# Mutations in a nanobody against a Malassezia protein

The target is a ribosomal protein/NADH dehydrogenase domain-containing protein from Malassezia, or possibly one domain of it.

Target sequence: MSSVLSKAFPAVVKEIRLHLSPTGTGSAGARKFLETNYKTIKQNNPNLPFLVREAEKTPARLIMRMERGAERDVDINALEPRAIEKKIAELLK

Starting nanobody: QVQLQESGGGLVQAGGSLRLSCAASGSISRIFAMGWYRQAPGKQREFVAISALGFGDHAGSVKGRFTISRDNAKNTVYLQMNSLEPEDTAVYYCNVQVLDKEYWGQGTQVTVSA

Folding the sequences together gives this model.
Amino acid sequence: MSSVLSKAFPAVVKEIRLHLSPTGTGSAGARKFLETNYKTIKQNNPNLPFLVREAEKTPARLIMRMERGAERDVDINALEPRAIEKKIAELLK
Amino acid sequence: QVQLQESGGGLVQAGGSLRLSCAASGSISRIFAMGWYRQAPGKQREFVAISALGFGDHAGSVKGRFTISRDNAKNTVYLQMNSLEPEDTAVYYCNVQVLDKEYWGQGTQVTVSA
Repeated sequence: MSSVLSKAFPAVVKEIRLHLSPTGTGSAGARKFLETNYKTIKQNNPNLPFLVREAEKTPARLIMRMERGAERDVDINALEPRAIEKKIAELLK
Repeated sequence: QVQLQESGGGLVQAGGSLRLSCAASGSISRIFAMGWYRQAPGKQREFVAISALGFGDHAGSVKGRFTISRDNAKNTVYLQMNSLEPEDTAVYYCNVQVLDKEYWGQGTQVTVSA
């Protein structure tokens, strides 16, 4: 199966932000997702801001800013890495 | 605000080595990621390496020749560049991420001659 992460995100995506907790169990999947995919995302999208905000007790959330300032976001708290990838693919549709 | 000071660039012959440094200062709480990008004339900016707190070090296409390291007490990131080739010639930019913001250095020129 090809991964949504294996190529650059569509040009309409202007920024991705990921909020999570450095220690909370609800962010364990998001932390693993980053560990596994951060290099690939940075390599395939060198001009796209991919910003990670860590704060204690922060629920895991992914925010995608699109053209003209529109934002899409999804709760990824307690999701495993594969489910997070699926959510990203759904936001891109 | 965050200020970045890059150093260590210059002219080197192929096969040589350089070490880049980038020190972050100012009102800094916790730096999530520090890293390096480069841009050669006529090319798009390219990811080189990044060190993300809690998530390890990641190197791009230069893996094996370049090593990133980070001194969290000094808020400084280093790029050790070995076995340099003429195609490594570029302006190297420090990139630092604090919370939801990223900061860019002014760039340091690395020139590798044949």

The site spans a helical face of the target (R31, L34, E35, Y38, K39, K42), nearby loops, and strands carrying R17, H19 and F50 to E54. Below, target residues are marked "target", and all others belong to the nanobody. Numbering is sequential along each chain, not by an antibody scheme.

All structures and binding effects described here are computed, not measured. Each step mutates the reference, the best design so far, beginning with the starting nanobody.

## Step 1. F32E, F55M and L99D

F32E, F55M and L99D leave predicted affinity about level and are not kept. E32 in CDR1 hydrogen-bonds to the backbone of target E54 but sits near its negative charge. M55 in CDR2 retains target L34 while losing target R31 and E35, and position 99 stays peripheral. Gains and losses may cancel.

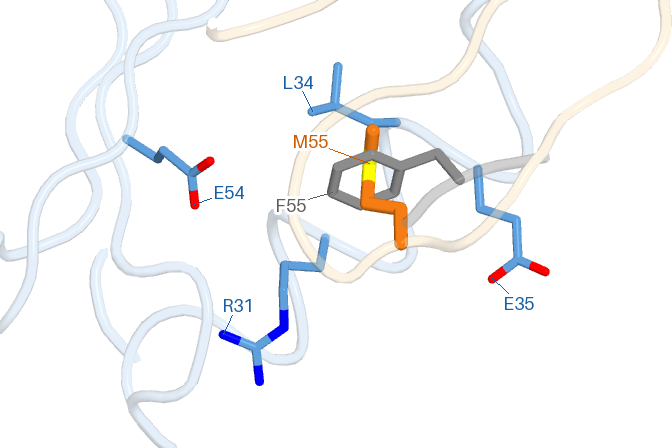
F55M beside target R31, L34 and E35, with the old side chain gray, the new one orange and target residues blue. Here and below, any dashes link polar atoms that lie close in one sampled model; the discussion ignores those that don't recur across predictions.

## Step 2. F55Y and E102A

With F55Y and E102A, predicted affinity falls, and the reference stands. F55 had rested against target R31, L34 and E35, and E102 against target L51. Alanine may forfeit the latter contact, but the variant cannot be placed reliably and neither mutation is isolated.

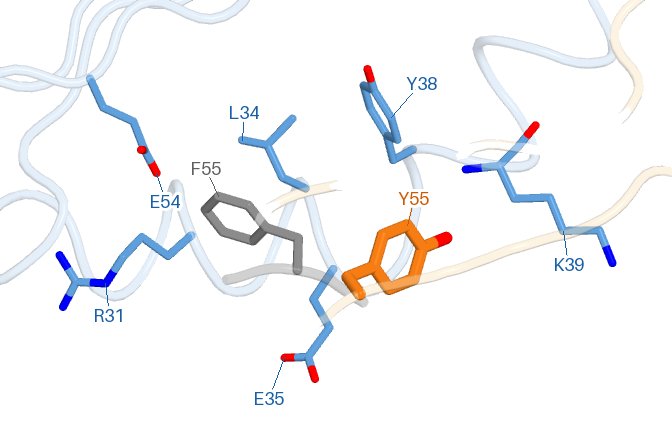
F55Y overlaid on the earlier design's pose, near target R31, L34 and E35.

## Step 3. A52I and D100K

A52I and D100K lower predicted affinity and are discarded. In the reference, A52 meets target Y38, while D100 in CDR3 lies against target R17 and R53 and hydrogen-bonds to target H19. Those arginines could repel a lysine, although no dependable model of the variant shows this.

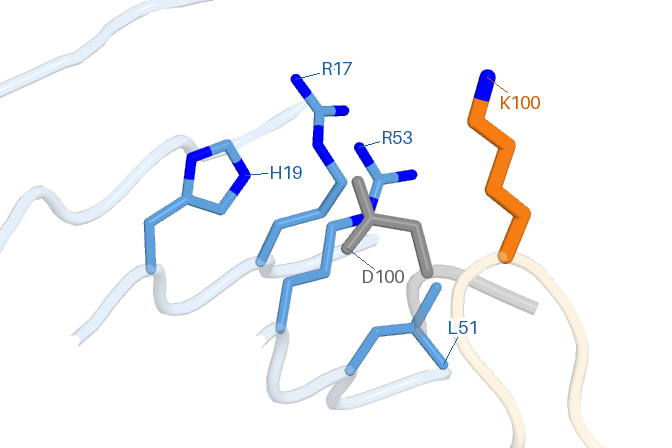
D100K among target R17, H19, L51 and R53.

## Step 4. R30H and F55D

R30H and F55D raise predicted affinity, and both enter the reference. H30 replaces a salt bridge to target E54 with a hydrogen bond, and D55 gives up the phenylalanine's helix contacts. Elsewhere, A33 reaches target Y38 and I50 reaches target K42, while H58 and A59 release target K39. These exchanges do not clearly explain the gain.

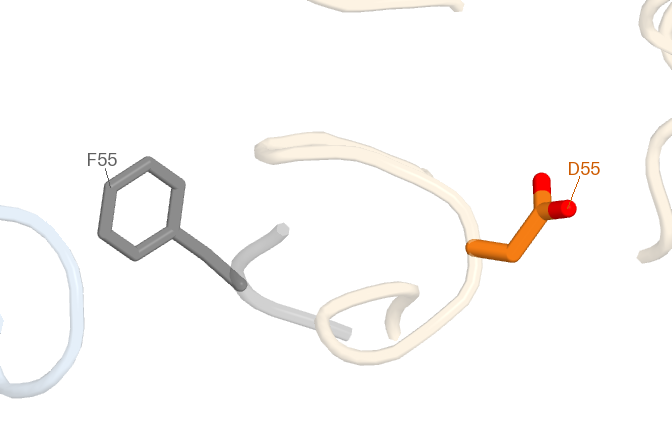
F55D, with the old binder overlaid on the new pose and no target residue near enough to draw.

## Step 5. A59G

After A59G, predicted affinity falls, so alanine stays. A59 has no persistent target contact in the reference, and the variant's placement is uncertain. Contacts offer no explanation, though glycine may make the end of CDR2 too flexible.

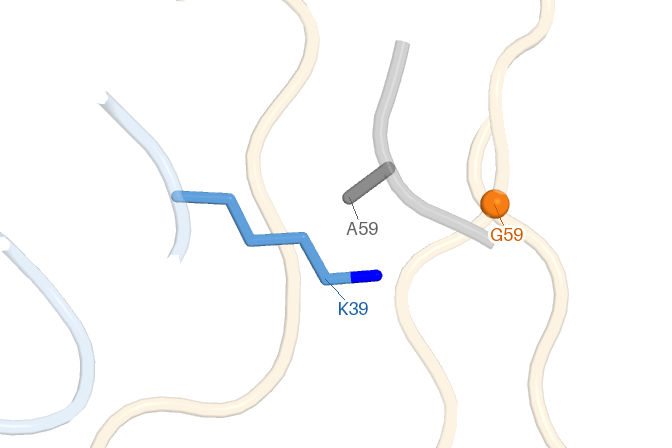
A59G with target K39.

## Step 6. D57I

D57I produces a large rise in predicted affinity and is carried forward. The aspartate made no lasting contact, whereas isoleucine settles against target Y38, K39 and K42. A hydrophobic side chain probably suits the tyrosine ring and the lysines' hydrocarbon stems. The framework also adjusts, with new hydrogen bonds from Y37 to target K42 and from the F47 backbone to target N47.

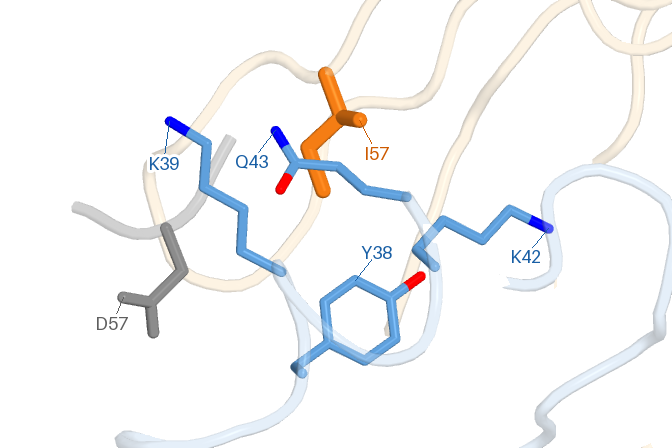
D57I near target Y38, K39 and K42, with the old binder overlaid on the new pose.

## Step 7. L53R

L53R makes little difference to predicted affinity, and leucine is retained. Both side chains lie against target L34 and Y38, suggesting that arginine's stem can substitute for leucine in this pose.

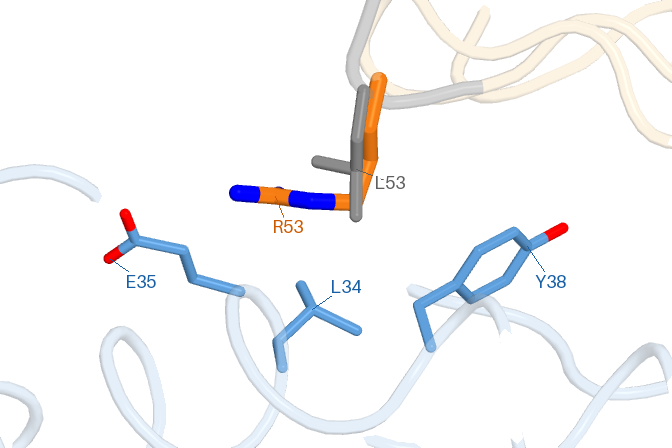
L53R beside target L34, E35 and Y38.

## Step 8. F32D, A52V and D55F

With F32D, A52V and D55F, predicted affinity rises, giving a new reference. The pose shifts. F32 had touched target L34, Y38 and V52; D32 lies along target V52 and R53 and hydrogen-bonds to the backbone of target E54, despite their like charges. Nanobody position 52 moves from target Y38 to target L34 and V52, a hydrophobic patch that plausibly suits valine. The restored F55 meets target E35, where D55 had no stable contact. No single mutation can be credited.

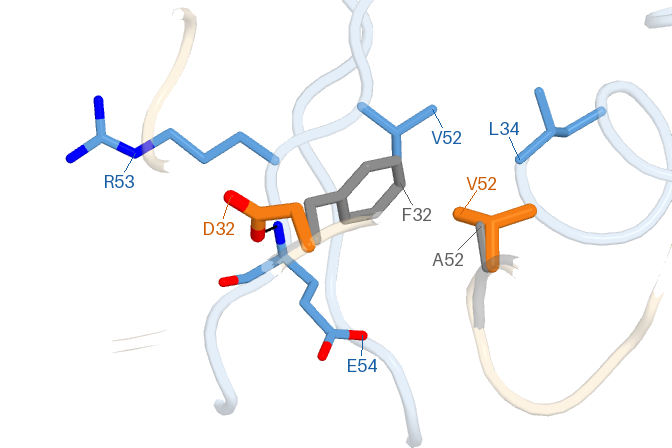
F32D and A52V near target L34, V52, R53 and E54, with the old binder overlaid on the new pose.

## Step 9. D32L and I57L

D32L and I57L cause a steep fall in predicted affinity and are dropped. L32 still lies along the strand but cannot form aspartate's hydrogen bond to the target E54 backbone. Position 57 exchanges target Y38 for target E35, presumably a poorer partner for a nonpolar group. Either change could contribute.

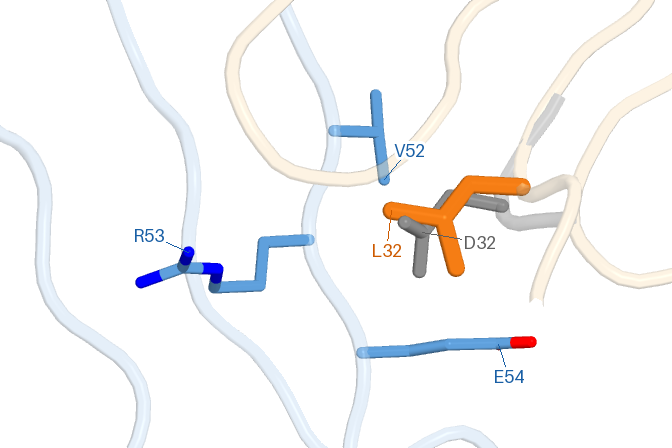
D32L beside target V52, R53 and E54.

## Step 10. L53R

L53R, applied to the current reference, lowers predicted affinity sharply and is rejected. In the shifted pose, L53 nestles among target L20, P22, R31 and E54. Arginine gains a salt bridge to target E54 and a hydrogen bond to the target P22 backbone, but loses target L20 and approaches the positive target R31. H30 also loses its hold on target E54. The changed surroundings probably explain why a mutation tolerated in step 7 is now costly.

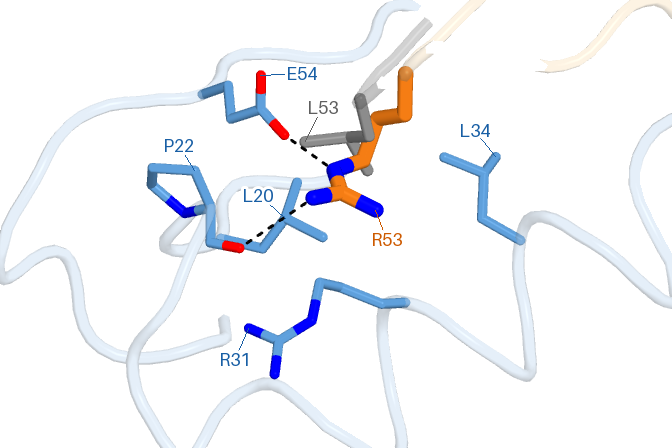
L53R among target L20, P22, R31 and E54.

## Step 11. D32L

With D32L alone, predicted affinity falls steeply, so aspartate remains. The hydrogen bond to the target E54 backbone disappears, along with H30's contacts to that residue and D100's salt bridge to target R17. D32 may therefore help align its neighbors in this pose, although a similar bond from E32 brought no net gain in step 1. D32L could account for step 9, leaving the effect of I57L unresolved.

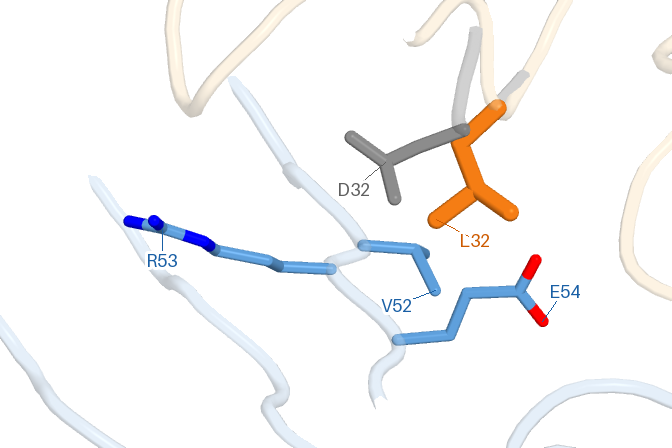
D32L with target V52, R53 and E54.

## Step 12. L53Y, I57E and D100K

L53Y, I57E and D100K bring a large fall in predicted affinity, and none is kept. No trustworthy pose emerges. Tyrosine may crowd the space by target L20 and P22, glutamate may pack poorly on target Y38, and lysine cannot replace D100's salt bridges to target R17 and R53. Their effects cannot be separated.

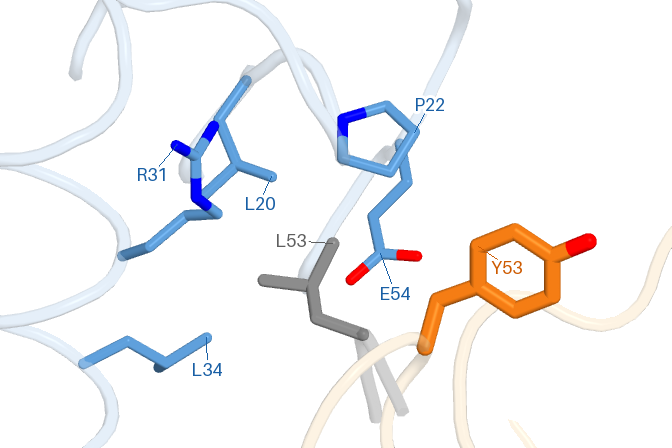
L53Y among target L20, P22, R31 and E54.

## Step 13. F55L

Predicted affinity after F55L is essentially unchanged, and the reference stays. Leucine touches target E35 as phenylalanine does, so an aromatic ring seems unnecessary here.

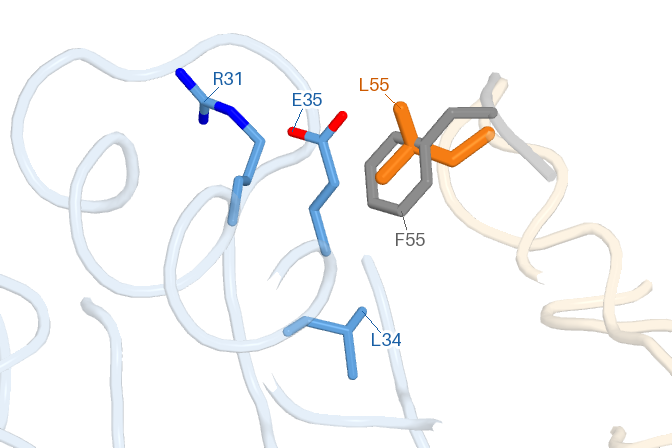
F55L near target R31, L34 and E35.

## Step 14. Q97F

Q97F greatly reduces predicted affinity and is discarded. Q97 in CDR3 hydrogen-bonds to the backbone of target F50 and V52 while resting on target L51. The variant's pose is uncertain, but a phenyl ring cannot make those bonds, which likely explains the loss.

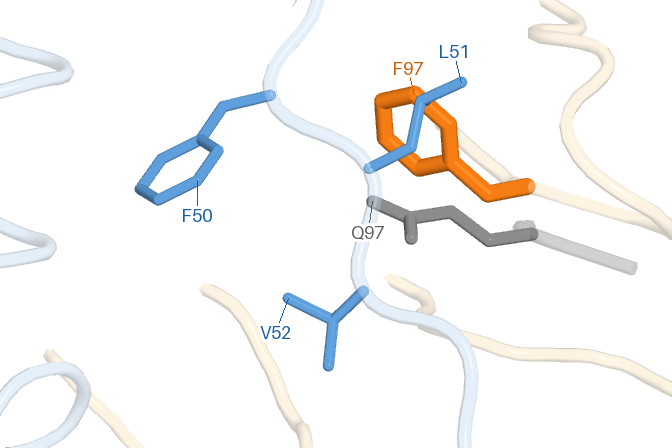
Q97F beside target F50, L51 and V52.

## Step 15. I57K and D100Y

With I57K and D100Y, predicted affinity falls far below that of the reference, which is retained. K57 leaves target Y38 for target E35, hydrogen-bonding to its backbone. Y100 keeps the hydrogen bond to target H19 but loses the salt bridges to target R17 and R53. Either loss may outweigh the gains, which include a salt bridge from D32 to target R53.

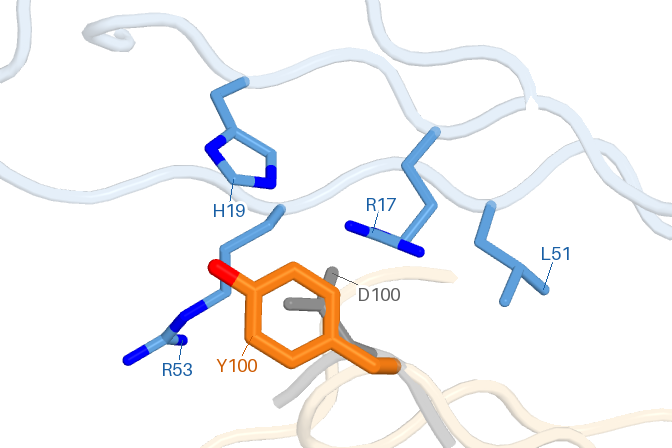
D100Y among target R17, H19, L51 and R53.

## Step 16. F55K and H58Y

F55K and H58Y hold predicted affinity roughly steady and are not adopted. K55 preserves the contact with target E35, and position 58 only grazes target K39 with either side chain. Both positions appear permissive.

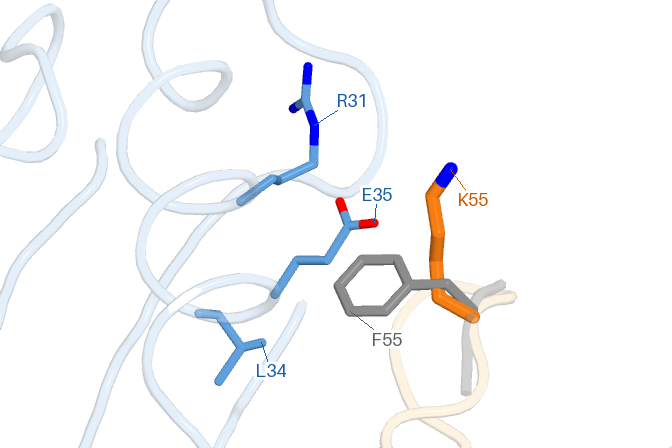
F55K near target R31, L34 and E35.

## Step 17. L99N and D100E

L99N and D100E leave predicted affinity much the same, so the reference stands. Position 99 still only brushes target R53. E100 keeps the salt bridge to target R17 and the hydrogen bond to target H19, which may suffice without the bridge to target R53.

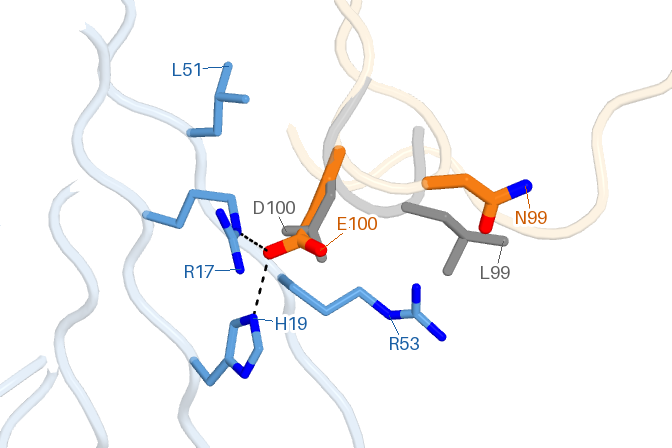
D100E and L99N with target R17, H19, L51 and R53.

## The final design and what the target favors

The best design comes from step 8, with predicted affinity far above the start. It carries R30H, F32D, A52V and D57I, with position 55 back to phenylalanine, and its interface is modelled with confidence.

Final nanobody: QVQLQESGGGLVQAGGSLRLSCAASGSISHIDAMGWYRQAPGKQREFVAISVLGFGIHAGSVKGRFTISRDNAKNTVYLQMNSLEPEDTAVYYCNVQVLDKEYWGQGTQVTVSA

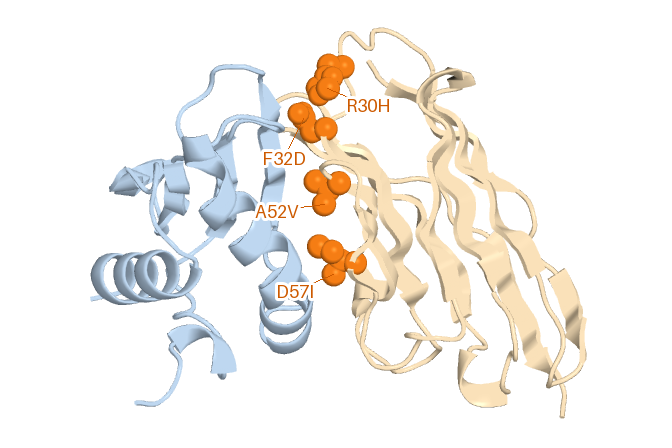
The final complex, with the target pale blue, the binder pale orange and side chains that differ from the start as orange spheres.

Along the target helix, the predictions favor hydrophobic packing, most clearly isoleucine at 57 against target Y38, alongside Y37, F47 and I50. Nanobody V52 covers target L34 and V52, and leucine suits position 53 beside target L20 and P22.

Along the strands, they favor polar partners: aspartate at 32 and glutamine at 97 for the target backbone, and an acidic residue at 100 facing target R17, H19 and R53. H30 adds contact with target E54. Positions 55, 58 and 99 tolerate the changes tried in the final pose.

The predictions disfavor leucine at 32 and arginine at 53 in that pose, as well as phenylalanine at 97 and, in an earlier reference, glycine at 59. Placing a charge at 57 or giving up the acid at 100 also looks unfavorable, although much of that evidence comes from combined mutations.